# Editing a minibinder against a bacterial phosphoesterase

The starting design is an 80-residue minibinder that lays its first strand alongside a strand of its target, a bacterial phosphoesterase, and rests its second helix against the adjoining loop.

Target sequence: MILAVMGDSHDHRRPLVAAVKRAMDEGAQALFHLGDLVSPFMLDILKDFPSRIYLVIGNNDGDPLTVSRMIPQECPQIREYARSITVDIEDLRVAAFHYPTFARSIAACGDFQIVLYGHTHKFSERRIGDTLLLNPGDLMGLHEEMSFCLIDTETMEVRRLFVS

Starting design: MIKISKEEFNRLLEDYYSNKPGMTPYFSVEERDGKSIYRVSIRIDYPNEEPEEFYIEASKEEYEEYRKEFKKYLKWKRKQ

The two are predicted to dock like this:
Amino acid sequence: MILAVMGDSHDHRRPLVAAVKRAMDEGAQALFHLGDLVSPFMLDILKDFPSRIYLVIGNNDGDPLTVSRMIPQECPQIREYARSITVDIEDLRVAAFHYPTFARSIAACGDFQIVLYGHTHKFSERRIGDTLLLNPGDLMGLHEEMSFCLIDTETMEVRRLFVS
Amino acid sequence: MIKISKEEFNRLLEDYYSNKPGMTPYFSVEERDGKSIYRVSIRIDYPNEEPEEFYIEASKEEYEEYRKEFKKYLKWKRKQ
């Protein structure tokens, strides 16, 4: 199974459109957005992804009530909208957070195969025991070139895809 | 992370496939403007010491061969 992992798009429409379209073209069966989507209007872009979406609430997501109300009507494929998400995907336990501190602590615990986080606007891939700890970078280009990731759950391969 | 020769890397993989403990192979791709860099890596964990990580950069063809063998090994291991 291919998981798409992205975040920190901060109302940057073009990079988010490109990342979602590429995730679809690669056959991703789940999409994680790790927070700081920001405007509820960005749901228009996420709804093009046809499979399940897990949307984390970040520190700049200032209107989560509006997003919560929009989801059932406009983007029901968003299965989880929360500050922290834990989900089983096949036989893998996945945790997703916006902040790195929670993600690092949970990864060290060893109860999860995949731990995802955002916030820093910097790509990071670490293996802690059998746990993948991953930040896909950002989709605004704050510190680095914009990127997102695909994870192959069969081998735990990470593909970092730069967006222009 | 330390880039090593393919000969050295293949010896580490032989150890892993022979069930030497504390080794974790993993696979990464960077793609920018239609160009890809393919990395095959091994993390080695030691009791009470910092882990070591080694990698190679491979052609797409070599990378897919390493990945196929790894997938076969993981499927076999899960059935055991």

Binder residues F27, V29 and E31 pair through backbone hydrogen bonds with target V158, R160 and F162. From the binder's second helix, Y63, R67, K71 and K75 meet an acidic patch formed by target D152, E154 and E157.

All structures here are predictions, and each verdict on binding is computed from them, not measured. Every step makes one substitution in the reference, the best design so far.

## Step 1: R43W

Problem: What does tryptophan do at this second-strand position?

Solution: The predicted effect is negative. W43 keeps the arginine's packing and hydrogen bond with target R127 and also touches target I128, while binder E53 gains a salt bridge to target R126. Contacts lost at binder S28, F70 and K71 may outweigh these gains.

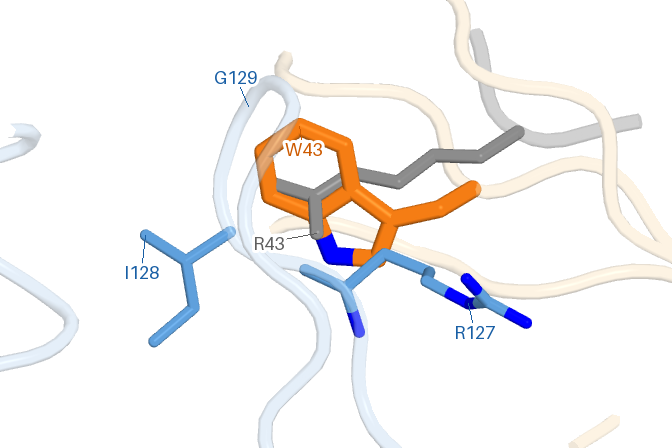
R43W beside target R127, I128 and G129, with the old side chain gray, the new one orange and target residues blue. Here and below, any dashes link polar atoms that lie close in one sampled model; a bond that most other predictions lack is treated as absent in the text.

## Step 2: V29W

Problem: How does tryptophan fare midway along the first strand?

Solution: It ranks far lower. W29 retains valine's backbone bonds and adds contact with target E157, but binder R67, F70 and K71 each lose packing. The bulky ring may be nudging the helix aside.

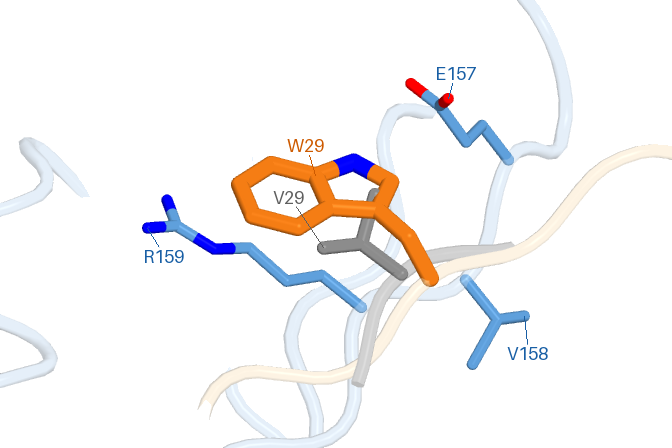
V29W with target E157, V158 and R159.

## Step 3: Y63K

Problem: What happens when lysine replaces this second-helix tyrosine?

Solution: The substitution is predicted to be severely damaging. Y63 lies against target E157 and hydrogen-bonds to it, whereas the variant cannot be placed reliably on the target. A complementary charge apparently cannot replace the ring and hydroxyl.

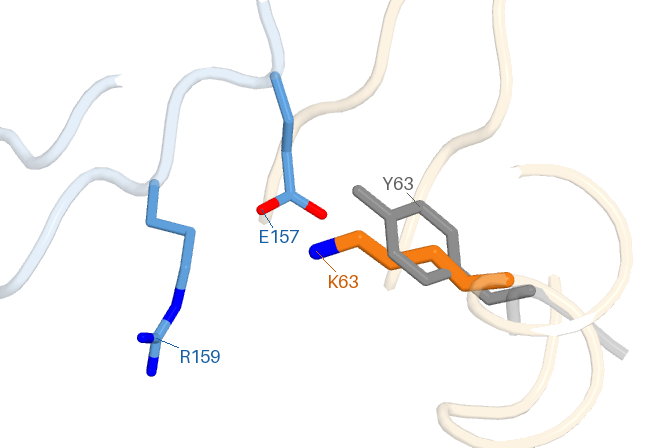
Y63K laid onto the earlier design's pose, with target E157 and R159.

## Step 4: Y26E

Problem: Does glutamate suit this early first-strand position?

Solution: The modelled interface deteriorates sharply. Y26 rests against target R127, and although glutamate could in principle pair with that arginine, no dependable binding arrangement emerges. The flat aromatic surface probably matters.

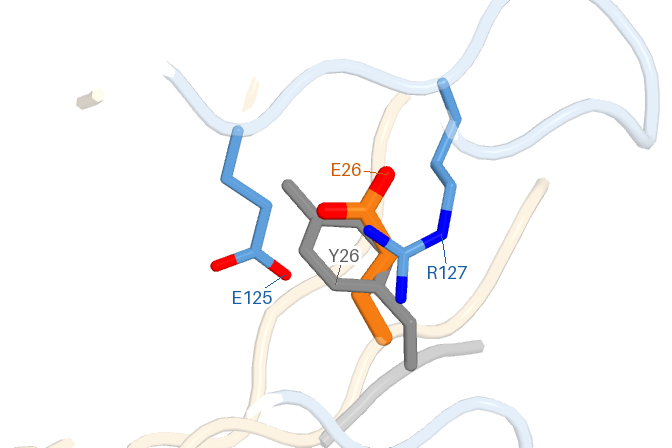
Y26E with target E125 and R127.

## Step 5: R32M

Problem: What does methionine do late in the first strand?

Solution: It is expected to hurt. M32 still touches target E145 and F162, but a neutral side chain cannot keep the salt bridge to that glutamate, which is the likely cost.

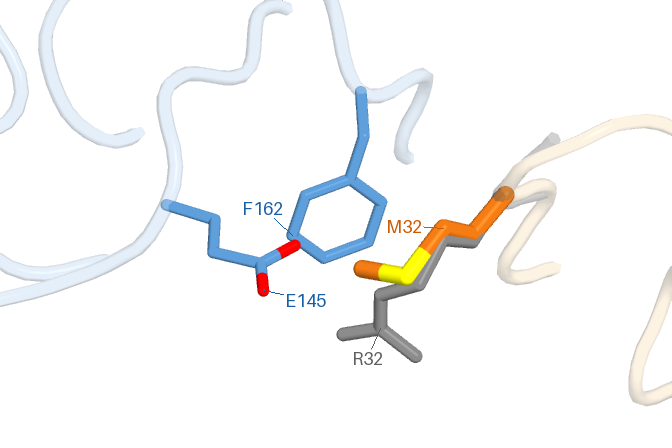
R32M beside target E145 and F162.

## Step 6: A58P

Problem: How does proline fare in a binder loop?

Solution: It ranks higher, and A58P joins the reference. Neither residue holds a steady target contact, so the contacts do not explain the gain. Proline restricts backbone motion and might stiffen the loop.

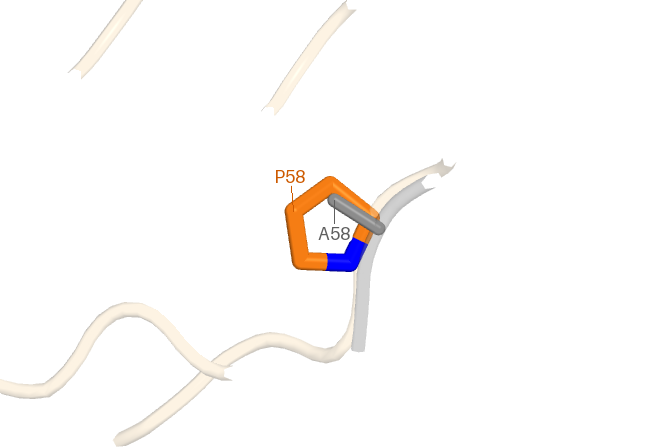
A58P, with no target residue close enough to draw.

## Step 7: P25N

Problem: What follows when asparagine replaces proline early in the first strand?

Solution: The predicted effect is positive, so P25N is carried forward. Neither residue consistently touches the target, and binder S28 loses its hydrogen bond to target E125. The contacts offer no explanation, though removing proline may ease the strand's geometry.

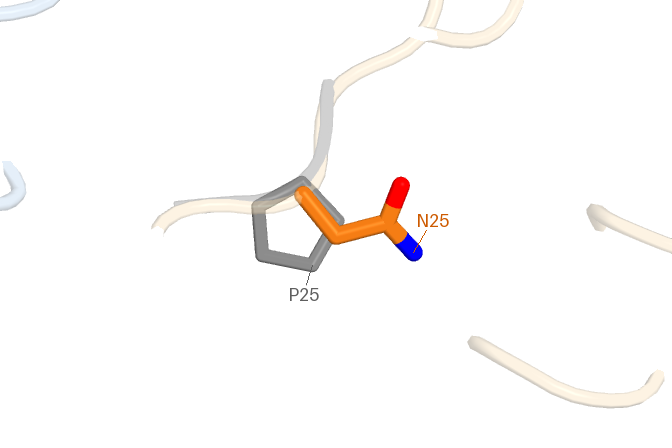
P25N, with no target residue within drawing range.

## Step 8: V29E

Problem: How does a negative charge fare at this mid-strand position?

Solution: The design ranks lower. V29 pairs with target V158 and R160, but E29 pairs with target R160 and F162 and forms salt bridges to target R22 and R159. These are binder E31's usual partners, suggesting that the strand slips by two residues. The new charge also lies near target E26, a possible repulsion.

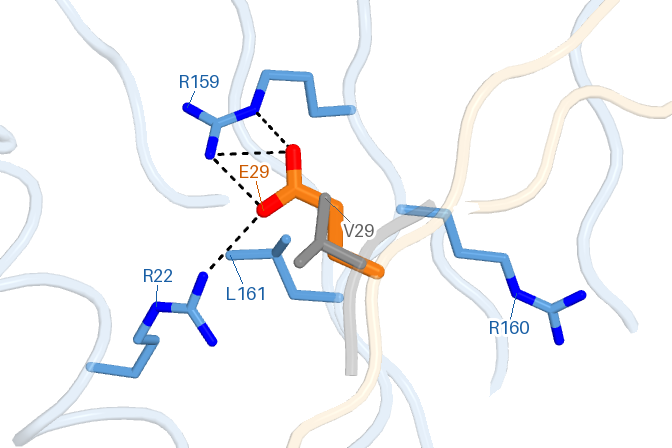
V29E, with the old binder laid onto the new pose, beside target R22, R159, R160 and L161.

## Step 9: F27L

Problem: What does leucine do in place of this first-strand phenylalanine?

Solution: The modelled interface improves, and F27L enters the reference. L27 preserves the packing on target E157 and the backbone bond to target V158. Binder T24 now touches target R127, binder L74 replaces F70 against target T155, and binder R78 hydrogen-bonds to the backbone of target T153. The smaller side chain may let strand and helix settle more snugly.

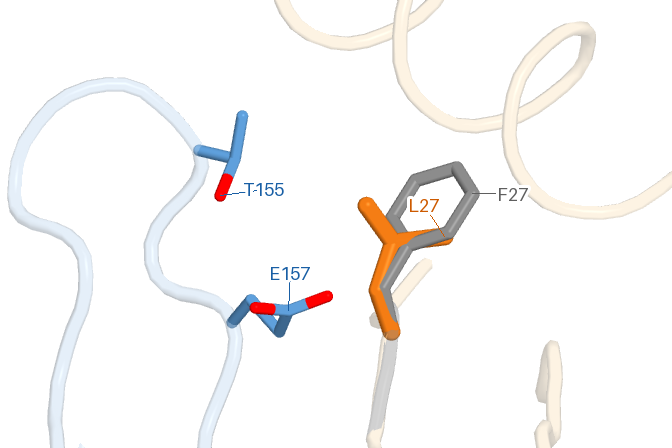
F27L with target T155 and E157.

## Step 10: E31Q

Problem: What happens when this first-strand acid becomes an amide?

Solution: The predicted effect is negative. Backbone pairing survives, but the salt bridges to target R22 and R159 become ordinary hydrogen bonds. Packing on target L161 disappears, as does binder R43's hydrogen bond to target R127. The two arginines facing position 31 seem to favor a full negative charge.

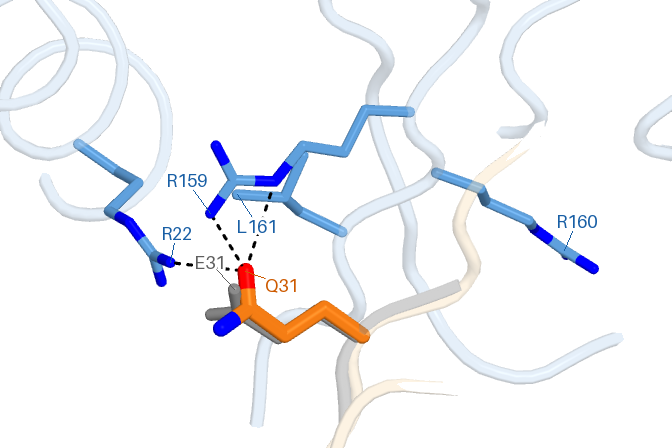
E31Q with target R22, R159, R160 and L161.

## Step 11: Y26E

Problem: How does this first-strand substitution behave in the updated reference?

Solution: It again ranks far lower. This time binder E26 touches target R127, as tyrosine does, and adds a salt bridge, while binder F70 regains target T155. However, the new acid sits near target E125. Repulsion and the missing ring plausibly outweigh the gains.

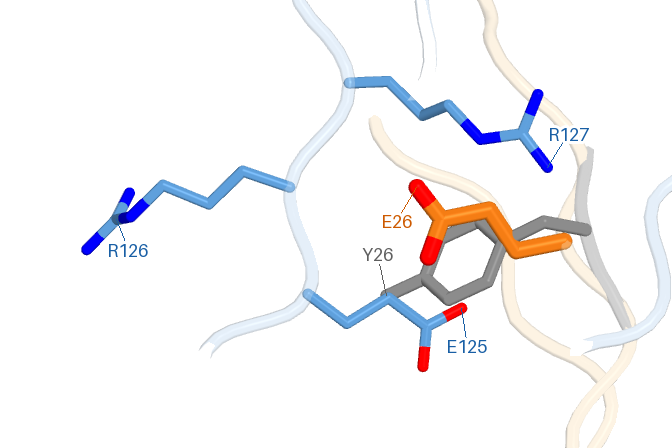
Y26E beside target E125, R126 and R127.

## Step 12: E30K

Problem: What does reversing this first-strand charge do?

Solution: It is predicted to be tolerated, ranking about the same, and the reference keeps E30. Both side chains lean on target F162, probably through their hydrocarbon stems.

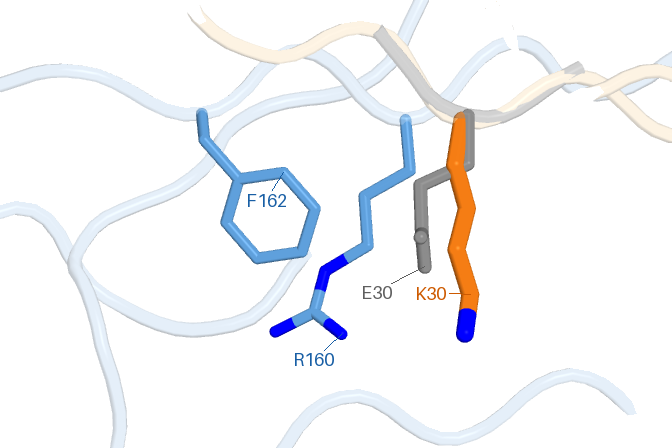
E30K with target R160 and F162.

## Step 13: E30Q

Problem: And what about neutral glutamine there?

Solution: The ranking is essentially unchanged, so the reference stands. Q30 also touches target F162. With negative, positive and neutral residues performing alike, charge appears unimportant here.

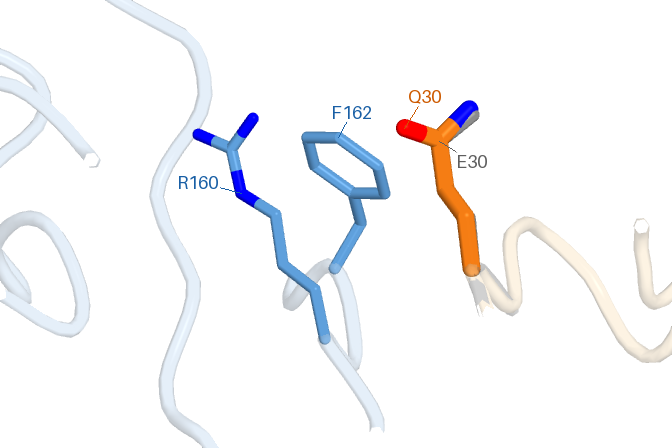
E30Q beside target R160 and F162.

## Step 14: V29Y

Problem: Does tyrosine suit the middle of the first strand?

Solution: It is expected to hurt. Y29 keeps valine's contacts and adds a hydrogen bond to target R159. Binder S28, E30 and R67 gain packing, but T24, L27 and Y63 lose it. As with tryptophan, a large ring seems to disturb its neighbors.

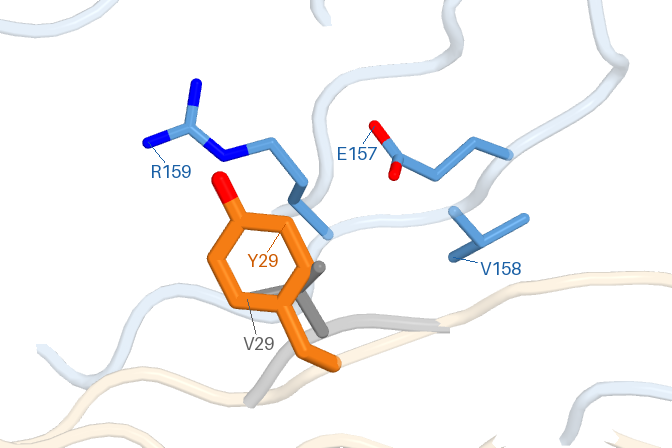
V29Y with target E157, V158 and R159.

## Step 15: K71Y

Problem: What follows when this second-helix lysine becomes tyrosine?

Solution: The modelled interface deteriorates. Y71 still lies against target E154 and T155 but gives up the salt bridge to the former, suggesting that this acidic loop rewards a positive charge.

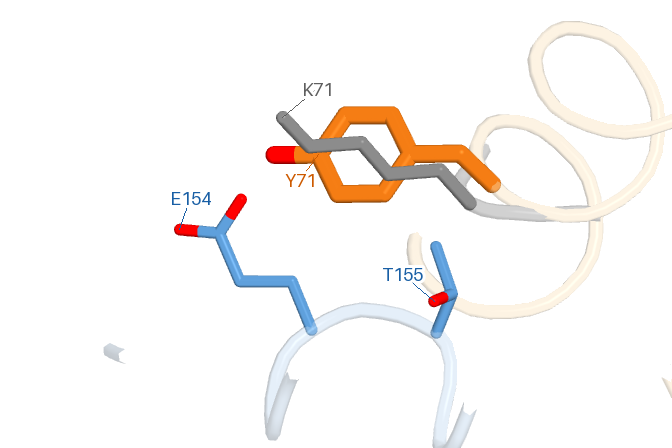
K71Y beside target E154 and T155.

## Step 16: Y63P

Problem: How does proline fare within the second helix?

Solution: The predicted effect is strongly negative. P63 loses tyrosine's hold on target E157. Despite new contacts at binder S28 and L74, binder L27 loses its backbone bond to target V158, and binder R67 its salt bridge to target D152. Both replacements tried here point to a need for tyrosine, and proline may also distort the helix.

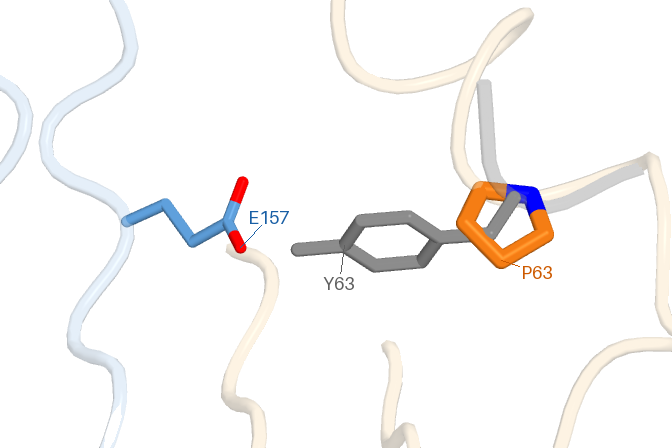
Y63P with target E157.

## Step 17: L74K

Problem: What does lysine do farther along that helix?

Solution: It is predicted to be damaging. L74 rests on target T155, whereas K74 finds no steady partner. Binder K71 also lets go of target E154, and binder R78 of target T153. Leucine's nonpolar contact may anchor this end of the helix.

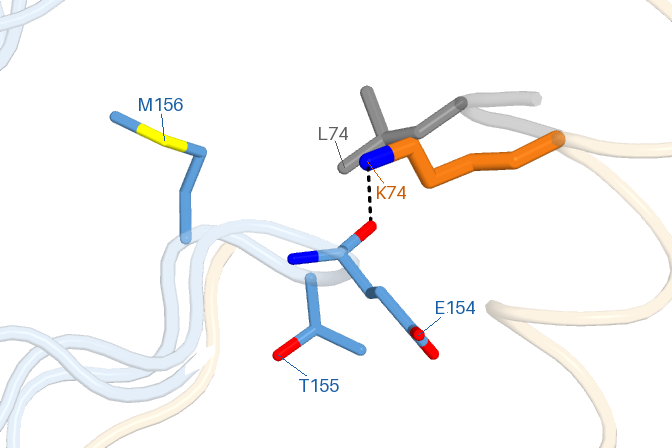
L74K with target E154, T155 and M156.

## Step 18: E31D

Problem: What happens when this first-strand acid is shortened?

Solution: The predicted effect is about neutral, and the reference keeps E31. D31 retains the backbone pairing, the packing on target L161 and the salt bridges to target R22 and R159. Set beside E31Q, this suggests that charge matters more than length.

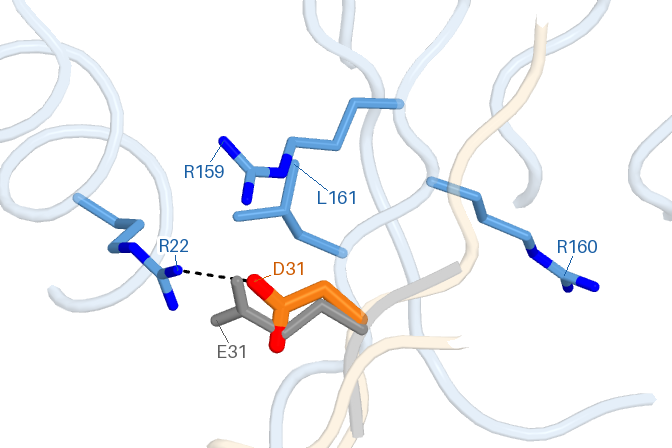
E31D beside target R22, R159, R160 and L161.

## The resulting design

The best design carries A58P, P25N and F27L. It ranks far higher than the start, and its interface is predicted with confidence.

Final sequence: MIKISKEEFNRLLEDYYSNKPGMTNYLSVEERDGKSIYRVSIRIDYPNEEPEEFYIEPSKEEYEEYRKEFKKYLKWKRKQ

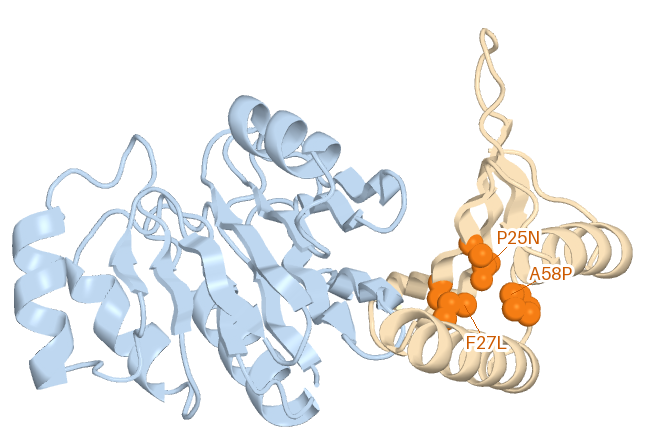
The final complex, with the target pale blue, the binder pale orange and the side chains changed by P25N, F27L and A58P as orange spheres.

## What this target wants from a binder

The predictions favor a strand that pairs with target V158, R160 and F162 through binder positions 27, 29 and 31. They prefer leucine to phenylalanine at 27, compact valine at 29, and either acid at 31, facing target R22 and R159. On the flanks, they favor tyrosine at 26 and arginine at 43 against target R127, and arginine at 32 against target E145. Binder position 30 tolerates either charge or none.

On the binder's helix, the preferred residues are tyrosine at 63 for target E157, lysine at 71 for target E154, and leucine at 74 for target T155. Binder N25 and P58 are expected to help without steady target contact.

The models argue against large rings or glutamate at binder position 29, and against removing the charges at 31, 32 or 71. They also disfavor trading the packing at 26, 63 or 74 for a charge, even when the nearby target surface carries the opposite one.